# Fitting a nanobody to an anti-sigma factor antagonist

The surface this nanobody covers is part oily and part acidic. Along a helix of the target, an anti-sigma factor antagonist from Eubacteriales, valine and leucine sit beside negatively charged side chains, while a nearby loop offers a phenylalanine ring and exposed backbone.

Target sequence: MLELQTIVKGTDRMIELIGELDIATVDKFKTSVEEARQGATALILNMEKLSFVDSTGVGGLLNVIKSLKNDNIDVKIRNLSAEVYEVFDLLGLPMLLGREVFEQRE

Starting nanobody: EVQLVESGGGLVQAGESLRLSCAASGSISSSNFGGWYRQPPGKQREGVAAIASNDRLYYAESVKGRFAISKANAKNTVYLQMNSLRPEDTAVYYCKVRIGSRVYWGQGTQVTVSS

Predicted structure:
């Protein structure tokens, strides 16, 4: 299950991801990003409450972030837990997306 | 301080199997990530397989169906079973374990697959 809440501040967007990003929820995530990106120059994915991700969810996230960058929208991932970051790292996301996408979290 | 020691590497022919072991000097029962990375010649280190909290398993697409990761808490060891090896699997294989906020890496073990 995945819940998404978007906060709009001018041309900035923050999407809160709550729950699980996986094969069952990745399309809901993509739809929410498509809606939030309209008129945006920056988009933050707040993953503080993201509890789980599978490889399908990671693939969808990769595609979404690459699309945002291609449209010159500044994208950041914030508040990623150490465990979820380890999964992202294993699957190659920091290398594929650039480390600048990931705000520091120890 | 936990130390990780990899073993089981070597030279094999394509199609053969190897089993890598990553022995920890302390308990890994509370670990929230145990995984294998590899560095092919002249390339950056890449993820191979991991076992995370709740025994969730993750695999790189290139090894799915051929490699299997497991953890034996009683032996403080993480294993990587590598079947149907290919020359492109040639790399130094590194073990990584996270316990709490601490990350530990092994020294690496060479796997070479000849055609």
């Amino acid at each position: 299950m995945l819940e998404l809440q978007t906060i709009v501040k001018g041309t900035d967007r923050m999407i809160e991801l709550i729950g699980e990003l996986d094969i069952a929820t990745v399309d809901k995530f993509k739809t929410s990003v498509e809606e939030a990106r309209q008129g945006a120059t920056a988009l933050i994915l707040n993953m503080e409450k993201l509890s789980f991700v599978d490889s399908t969810g990671v693939g969808g996230l990769l595609n979404v972030i690459k699309s945002l960058k291609n449209d010159n929208i500044d994208v950041k991932i914030r508040n990623l837990s150490a465990e979820v970051y380890e999964v992202f790292d294993l699957l190659g996301l920091p290398m594929l997306l650039g480390r600048e996408v990931f705000e520091q979290r120890e | 301080e936990v130390q990780l020691v990899e073993s089981g590497g070597g030279l094999v022919q394509a199609g053969e199997s190897l089993r890598l072991s990553c022995a920890a000097s302390g308990s890994i029962s509370s670990s929230n990530f145990g995984g294998w990375y590899r560095q092919p010649p002249g390339k950056q280190r890449e993820g191979v397989a991991a076992i995370a909290s709740n025994d969730r398993l993750y695999y790189a697409e290139s090894v799915k169906g051929r490699f299997a990761i497991s953890k034996a808490n009683a032996k403080n060891t993480v294993y990587l079973q590598m079947n149907s090896l290919r020359p492109e699997d040639t790399a130094v294989y590194y073990c990584k374990v996270r316990i709490g906020s601490r990350v530990y890496w092994g020294q690496g073990t060479q796997v070479t697959v000849s055609s």

All structures and binding changes here are computed predictions, not measurements. Numbering runs sequentially along each chain rather than by an antibody scheme, and residues belong to the nanobody unless marked as the target's.

Each variant is compared with the working design, the best so far. At the start, all three binding loops (CDR1, CDR2 and CDR3) touch the target, as does the supporting framework.

## The aromatic contacts of CDR1 and CDR2

How would predicted binding shift if the nanobody took on Phe33His?

Result: It would likely weaken sharply. Phe33, in CDR1, rests against Glu86 and Leu90 of the target helix, and with histidine there is no reliable bound structure. A smaller, more polar ring may be a poor partner for that leucine.

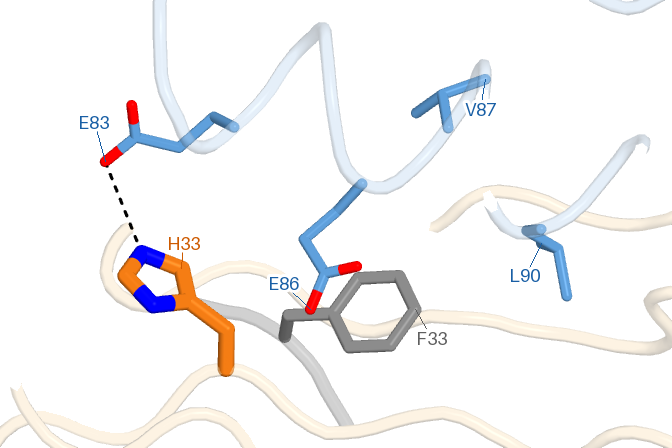
Phe33His beside target Glu83, Glu86, Val87 and Leu90, with the old side chain gray, the new one orange and target residues blue. Only one of the repeated predictions is pictured each time, with dashes for its possible hydrogen bonds; the text goes by what most predictions agree on, which may be fewer bonds.

Is Tyr58Val + Ser101Gly enhancing, neutral or detrimental for modelled affinity?

Result: Enhancing, by prediction, and both edits enter the working design. In CDR2, Tyr58 touches target Val87 and hydrogen-bonds to the backbone of target Val53. Valine gives up that bond but nestles among the target's Phe52, Val87, Leu90 and Leu91. Elsewhere, Gly47 gains a backbone hydrogen bond with target Leu90, and Asn32 picks up a bond to target Glu83 as Ser53 loses one.

Position 101, in CDR3, has no lasting contact either way. Broader hydrophobic packing is therefore the likelier cause, though the edits are not tested apart.

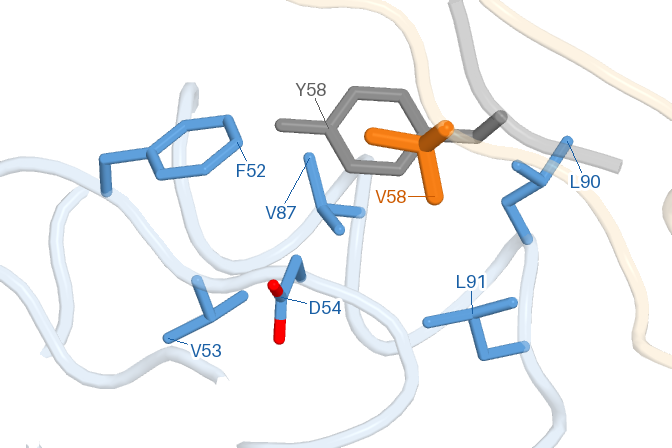
Tyr58Val among target Phe52, Val53, Val87, Leu90 and Leu91.

On this new background, is Phe33His predicted to give tighter binding, and so worth synthesizing?

Result: No, it is expected to bind far worse. Replacing the ring that covers target Glu86 and Leu90 again leaves the nanobody without a convincing placement.

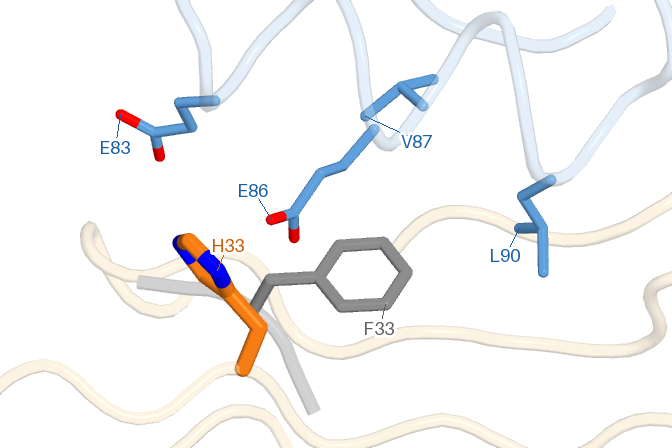
Phe33His with target Glu83, Glu86, Val87 and Leu90.

What would Asn32Tyr + Phe33Leu, both in CDR1, do to computed binding?

Result: It would likely weaken. Tyr32 loses the asparagine's hydrogen bond to target Glu83 and finds no stable partner, while Leu33 touches target Glu83 instead of Glu86 and Leu90. Ser53 gains bonding to that same Glu83, but two framework hydrogen bonds disappear: Tyr37 to target Asp89, and Gly47 to target Leu90. Either edit could be responsible.

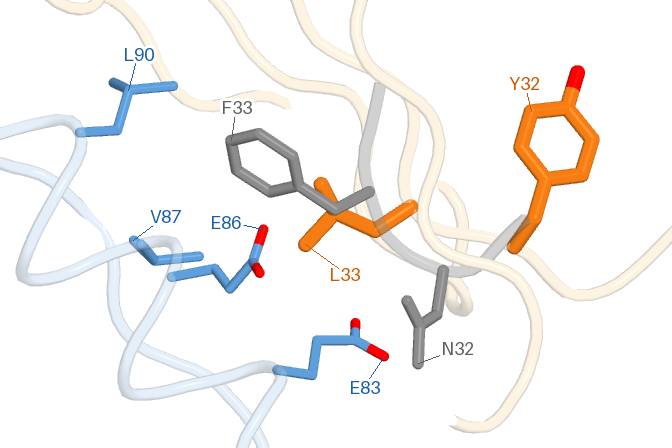
Asn32Tyr + Phe33Leu near target Glu83, Glu86, Val87 and Leu90.

## Around the target's Glu86

How should we classify the predicted effect of Arg98Phe on affinity?

Result: Strongly detrimental in the model. Arg98, in CDR3, lies against target Glu86 and forms a salt bridge with it. The variant yields no trustworthy complex, so the cause is uncertain, but a rigid aromatic ring may fit this acidic spot badly.

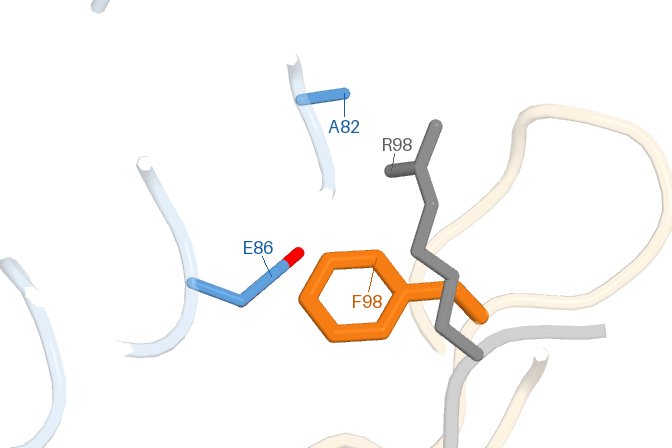
Arg98Phe laid onto the earlier design's pose, beside target Ala82 and Glu86.

Going by the predictions, is Phe33Trp + Tyr59Pro worth making for a tighter grip?

Result: No, it is predicted to bind much worse. Tryptophan touches target Glu83 and Glu86 but misses Leu90. Val58 also loses that leucine, and Asn32 lets go of target Glu83. Position 59, in CDR2, only grazes target Ser55 and Leu91 before and after. The larger ring may displace the nanobody, or proline may strain its backbone.

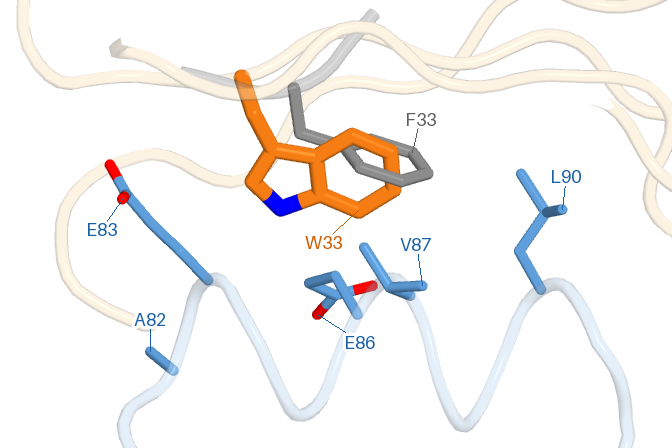
Phe33Trp with target Ala82, Glu83, Glu86, Val87 and Leu90.

## Across the target's loop and helix

How would modelled binding respond to Ala52Tyr?

Result: It would probably strengthen, and Tyr52 joins the working design. In CDR2, the small alanine only brushes target Val87. Tyrosine reaches the target's Phe52, Glu83 and Val87 and hydrogen-bonds to its Val53 backbone, the partner Tyr58 once had. Ser53 also takes over from Asn32 in bonding to target Glu83, although Val58 loses target Leu90. The ring appears to fill unused space between loop and helix.

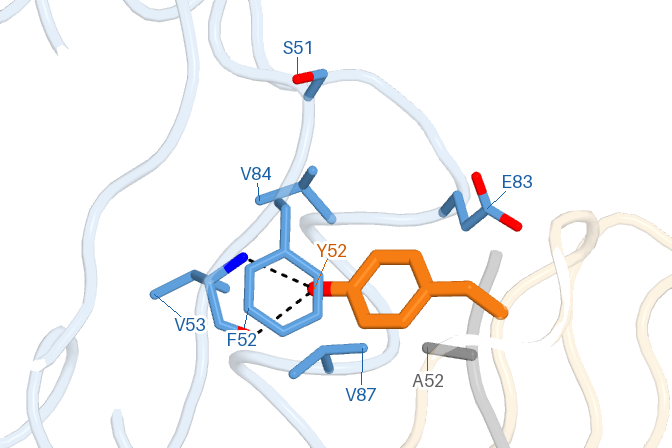
Ala52Tyr among target Phe52, Val53, Glu83 and Val87.

Is Ser30Gly + Phe33His expected to enhance affinity, leave it alone or reduce it?

Result: A large reduction is predicted. Phe33 now touches target Glu86, Val87 and Leu90. Histidine contacts target Glu83 and hydrogen-bonds to Glu86, but abandons both hydrophobic partners, and Tyr37 loses its bond to target Asp89. Position 30, in CDR1, has no steady partner in either form, which points toward histidine as the problem.

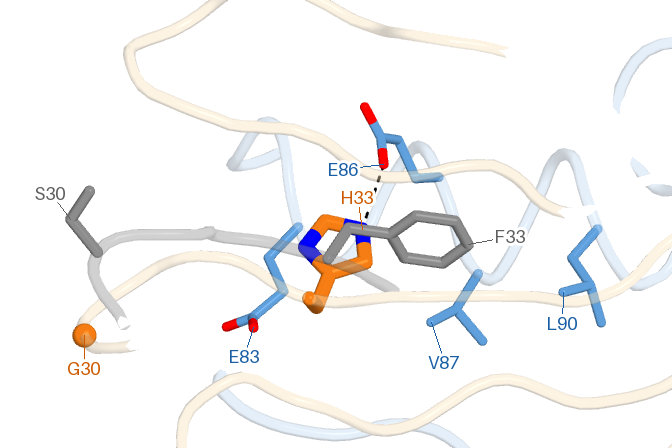
Ser30Gly + Phe33His with target Glu83, Glu86, Val87 and Leu90.

Does Tyr52Ile + Arg98Tyr merit synthesis as a predicted route to tighter binding?

Result: No, it is expected to bind far worse. The edits remove both the tyrosine spanning loop and helix and the arginine contacting target Ala82 and Glu86. No dependable bound arrangement emerges, so there are no new contacts to show which matters more.

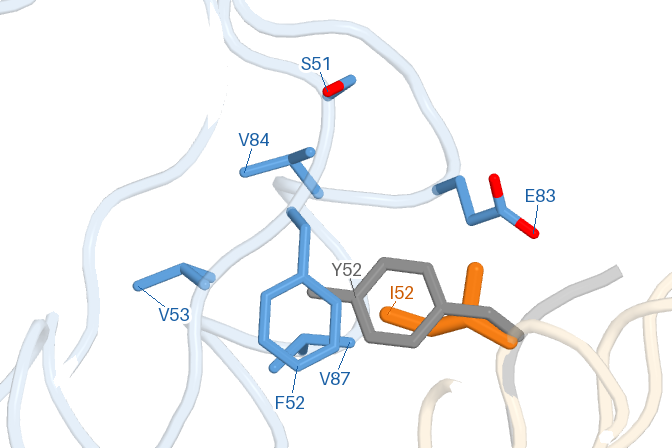
Tyr52Ile laid onto the earlier design's pose, near target Phe52, Val53, Glu83 and Val87.

Which way would computed binding move with Tyr52Phe + Ser53Thr?

Result: It would likely weaken a great deal. Phenylalanine lacks tyrosine's hydroxyl, and the bond to target Val53 vanishes. The ring leaves target Phe52 and touches only the helix, at Glu83, Glu86 and Val87. Next door in CDR2, Thr53 keeps none of serine's hydrogen bonds to target Glu83. Both edits look conservative, yet each may remove a polar anchor.

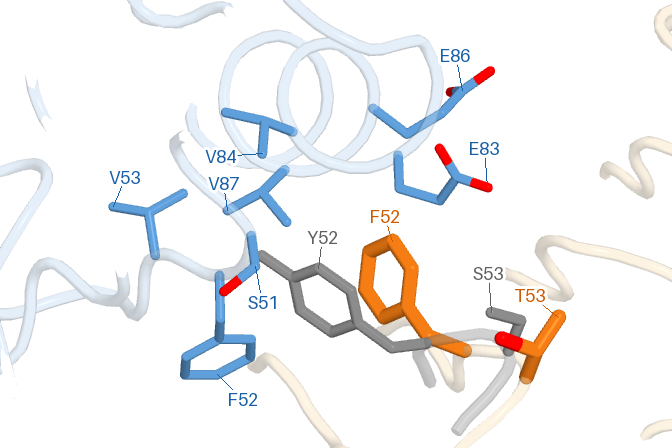
Tyr52Phe + Ser53Thr beside target Phe52, Val53, Glu83, Glu86 and Val87.

## The helix face at target Val87 and Leu90

Is Phe33Leu on its own enhancing, neutral or detrimental?

Result: Detrimental to predicted affinity. Leucine retains target Glu86 and Val87 but loses Leu90, and Tyr37 no longer bonds to target Asp89. Being hydrophobic seems insufficient without phenylalanine's reach and shape.

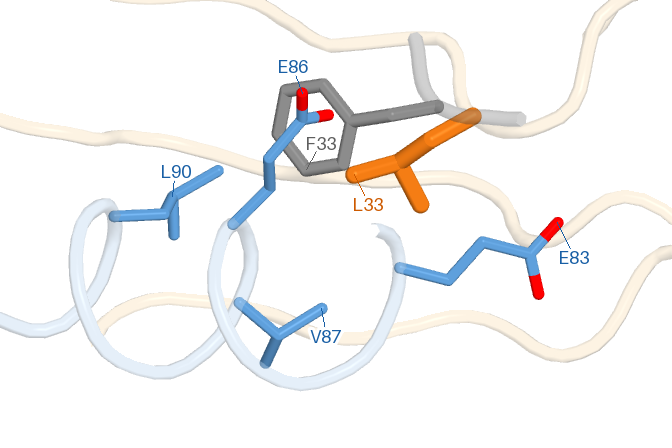
Phe33Leu against target Glu83, Glu86, Val87 and Leu90.

Judging by its predicted affinity, would Phe33Lys + Tyr59His be worth making?

Result: No, its modelled binding is far worse. Lysine might seem suited to an acidic helix, but it trades target Glu86, Val87 and Leu90 for contact with Glu83 alone, with no salt bridge. Tyr37 loses target Asp89, and Arg98 loses target Ala82. Position 59 remains at the fringe, so lysine is the likelier cause.

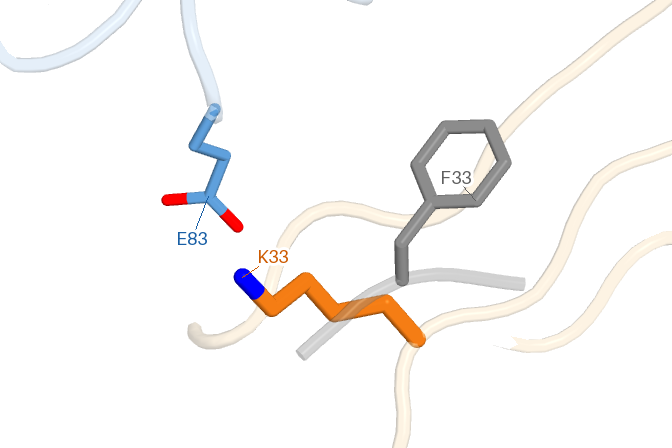
Phe33Lys beside target Glu83, with the old binder laid onto the new pose.

How would predicted binding change with Gly35Ala + Ala50Val?

Result: It would likely weaken. Position 35, in CDR1, shifts its glancing contact from target Leu90 to Glu86. In CDR2, Val50 presses on target Glu86, Val87 and Leu90, where alanine only skims the latter two. Its neighbors gain some contacts and lose others: Phe33 leaves target Val87, Val58 leaves target Leu91, and Arg98 stops packing against target Glu86. The added bulk may push them out of place.

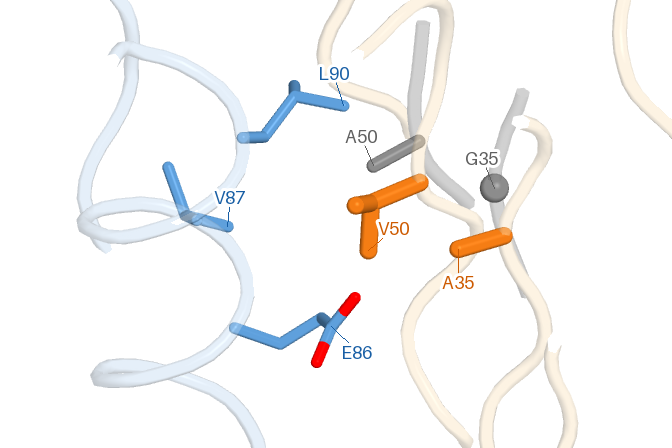
Gly35Ala + Ala50Val near target Glu86, Val87 and Leu90.

## The charged edges of the interface

How does Asn54Ser + Arg98Leu rate: enhancing, neutral or detrimental?

Result: Enhancing, as modelled, and the working design takes both edits. Leucine gives up arginine's salt bridge to target Glu86, keeps contact with target Ala82 and adds Glu83. Position 54, in CDR2, makes no consistent contact before or after. Compact nonpolar packing plausibly outweighs the charge pair, though a contribution from Ser54 cannot be excluded.

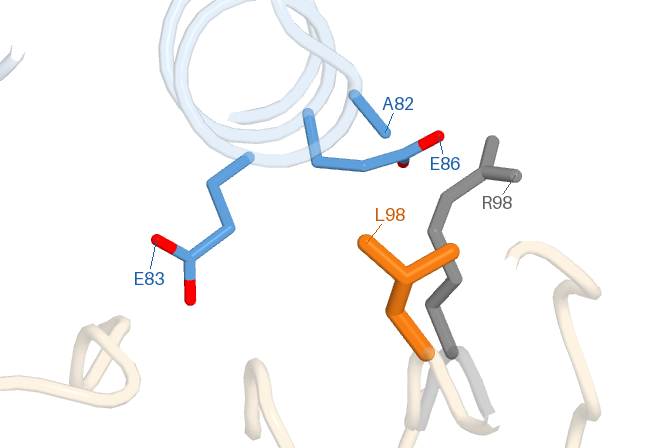
Arg98Leu with target Ala82, Glu83 and Glu86.

Is Phe33Gln + Arg56Thr worth synthesizing, given its computed binding?

Result: No, much weaker binding is expected. Glutamine replaces the ring resting on target Glu86 with a flexible polar group. In CDR2, threonine replaces an arginine that leans on target Phe52 and forms a salt bridge with target Glu20. The variant cannot be placed with confidence, and either loss could matter.

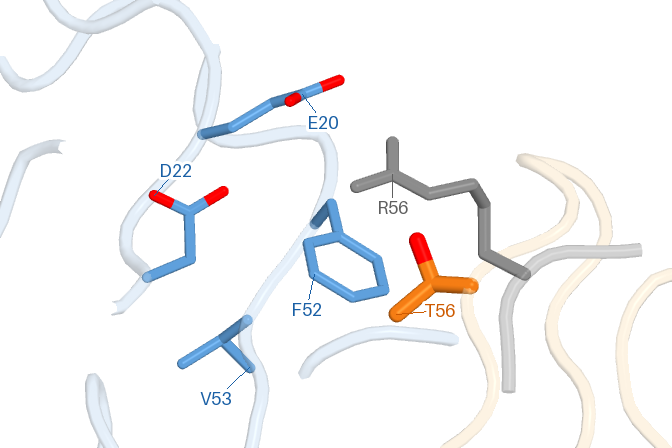
Arg56Thr laid onto the earlier design's pose, near target Glu20, Asp22, Phe52 and Val53.

What would happen to modelled binding with Ser53Gly + Leu98Arg?

Result: It would likely weaken sharply. Arginine restores the salt bridge to target Glu86 but forfeits leucine's packing on target Ala82 and Glu83. Gly53 scarcely reaches that Glu83, losing serine's hydrogen bonds. Tyr37 also loses its bonds to target Asp89 and Leu90, and Val58 parts from target Phe52. The recovered charge pair apparently cannot cover these losses.

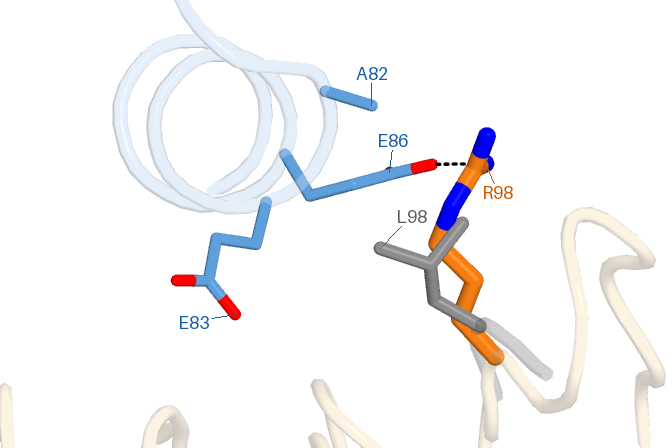
Leu98Arg beside target Ala82, Glu83 and Glu86.

## The whole interface

The best design carries Ala52Tyr + Asn54Ser + Tyr58Val + Arg98Leu + Ser101Gly and is predicted to bind far better than the start.

Final nanobody: EVQLVESGGGLVQAGESLRLSCAASGSISSSNFGGWYRQPPGKQREGVAAIYSSDRLVYAESVKGRFAISKANAKNTVYLQMNSLRPEDTAVYYCKVLIGGRVYWGQGTQVTVSS

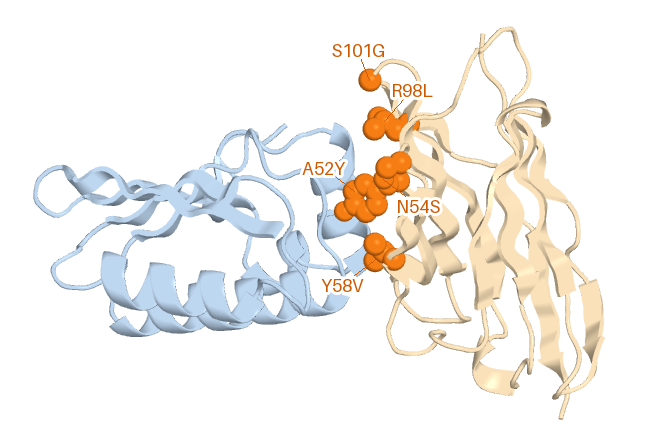
The final complex, with the target pale blue, the nanobody pale orange and side chains that differ from the start as orange spheres.

The predictions favor closely fitted hydrophobic side chains supported by hydrogen bonds. Position 33 prefers phenylalanine against the target helix. Position 52 favors tyrosine, which spans helix and loop and bonds to the target's Val53 backbone. Valine at 58 and leucine at 98 appear to suit their patches, although each arrives with a second edit.

Around them, the favored design keeps Ser53 bonded to target Glu83, Tyr37 to target Asp89, and both Tyr37 and Gly47 to the backbone of target Leu90. Lys96 pairs with target Glu86 and Asp89, and Arg56 with target Glu20.

The predictions discourage polar or differently sized replacements at 33, aromatic rings at 98, added bulk at 35 and 50 together, and variants that strip hydrogen bonds from 52 and 53. On this surface, a new contact can come at the expense of its neighbors, so judge each edit by what happens across the whole interface.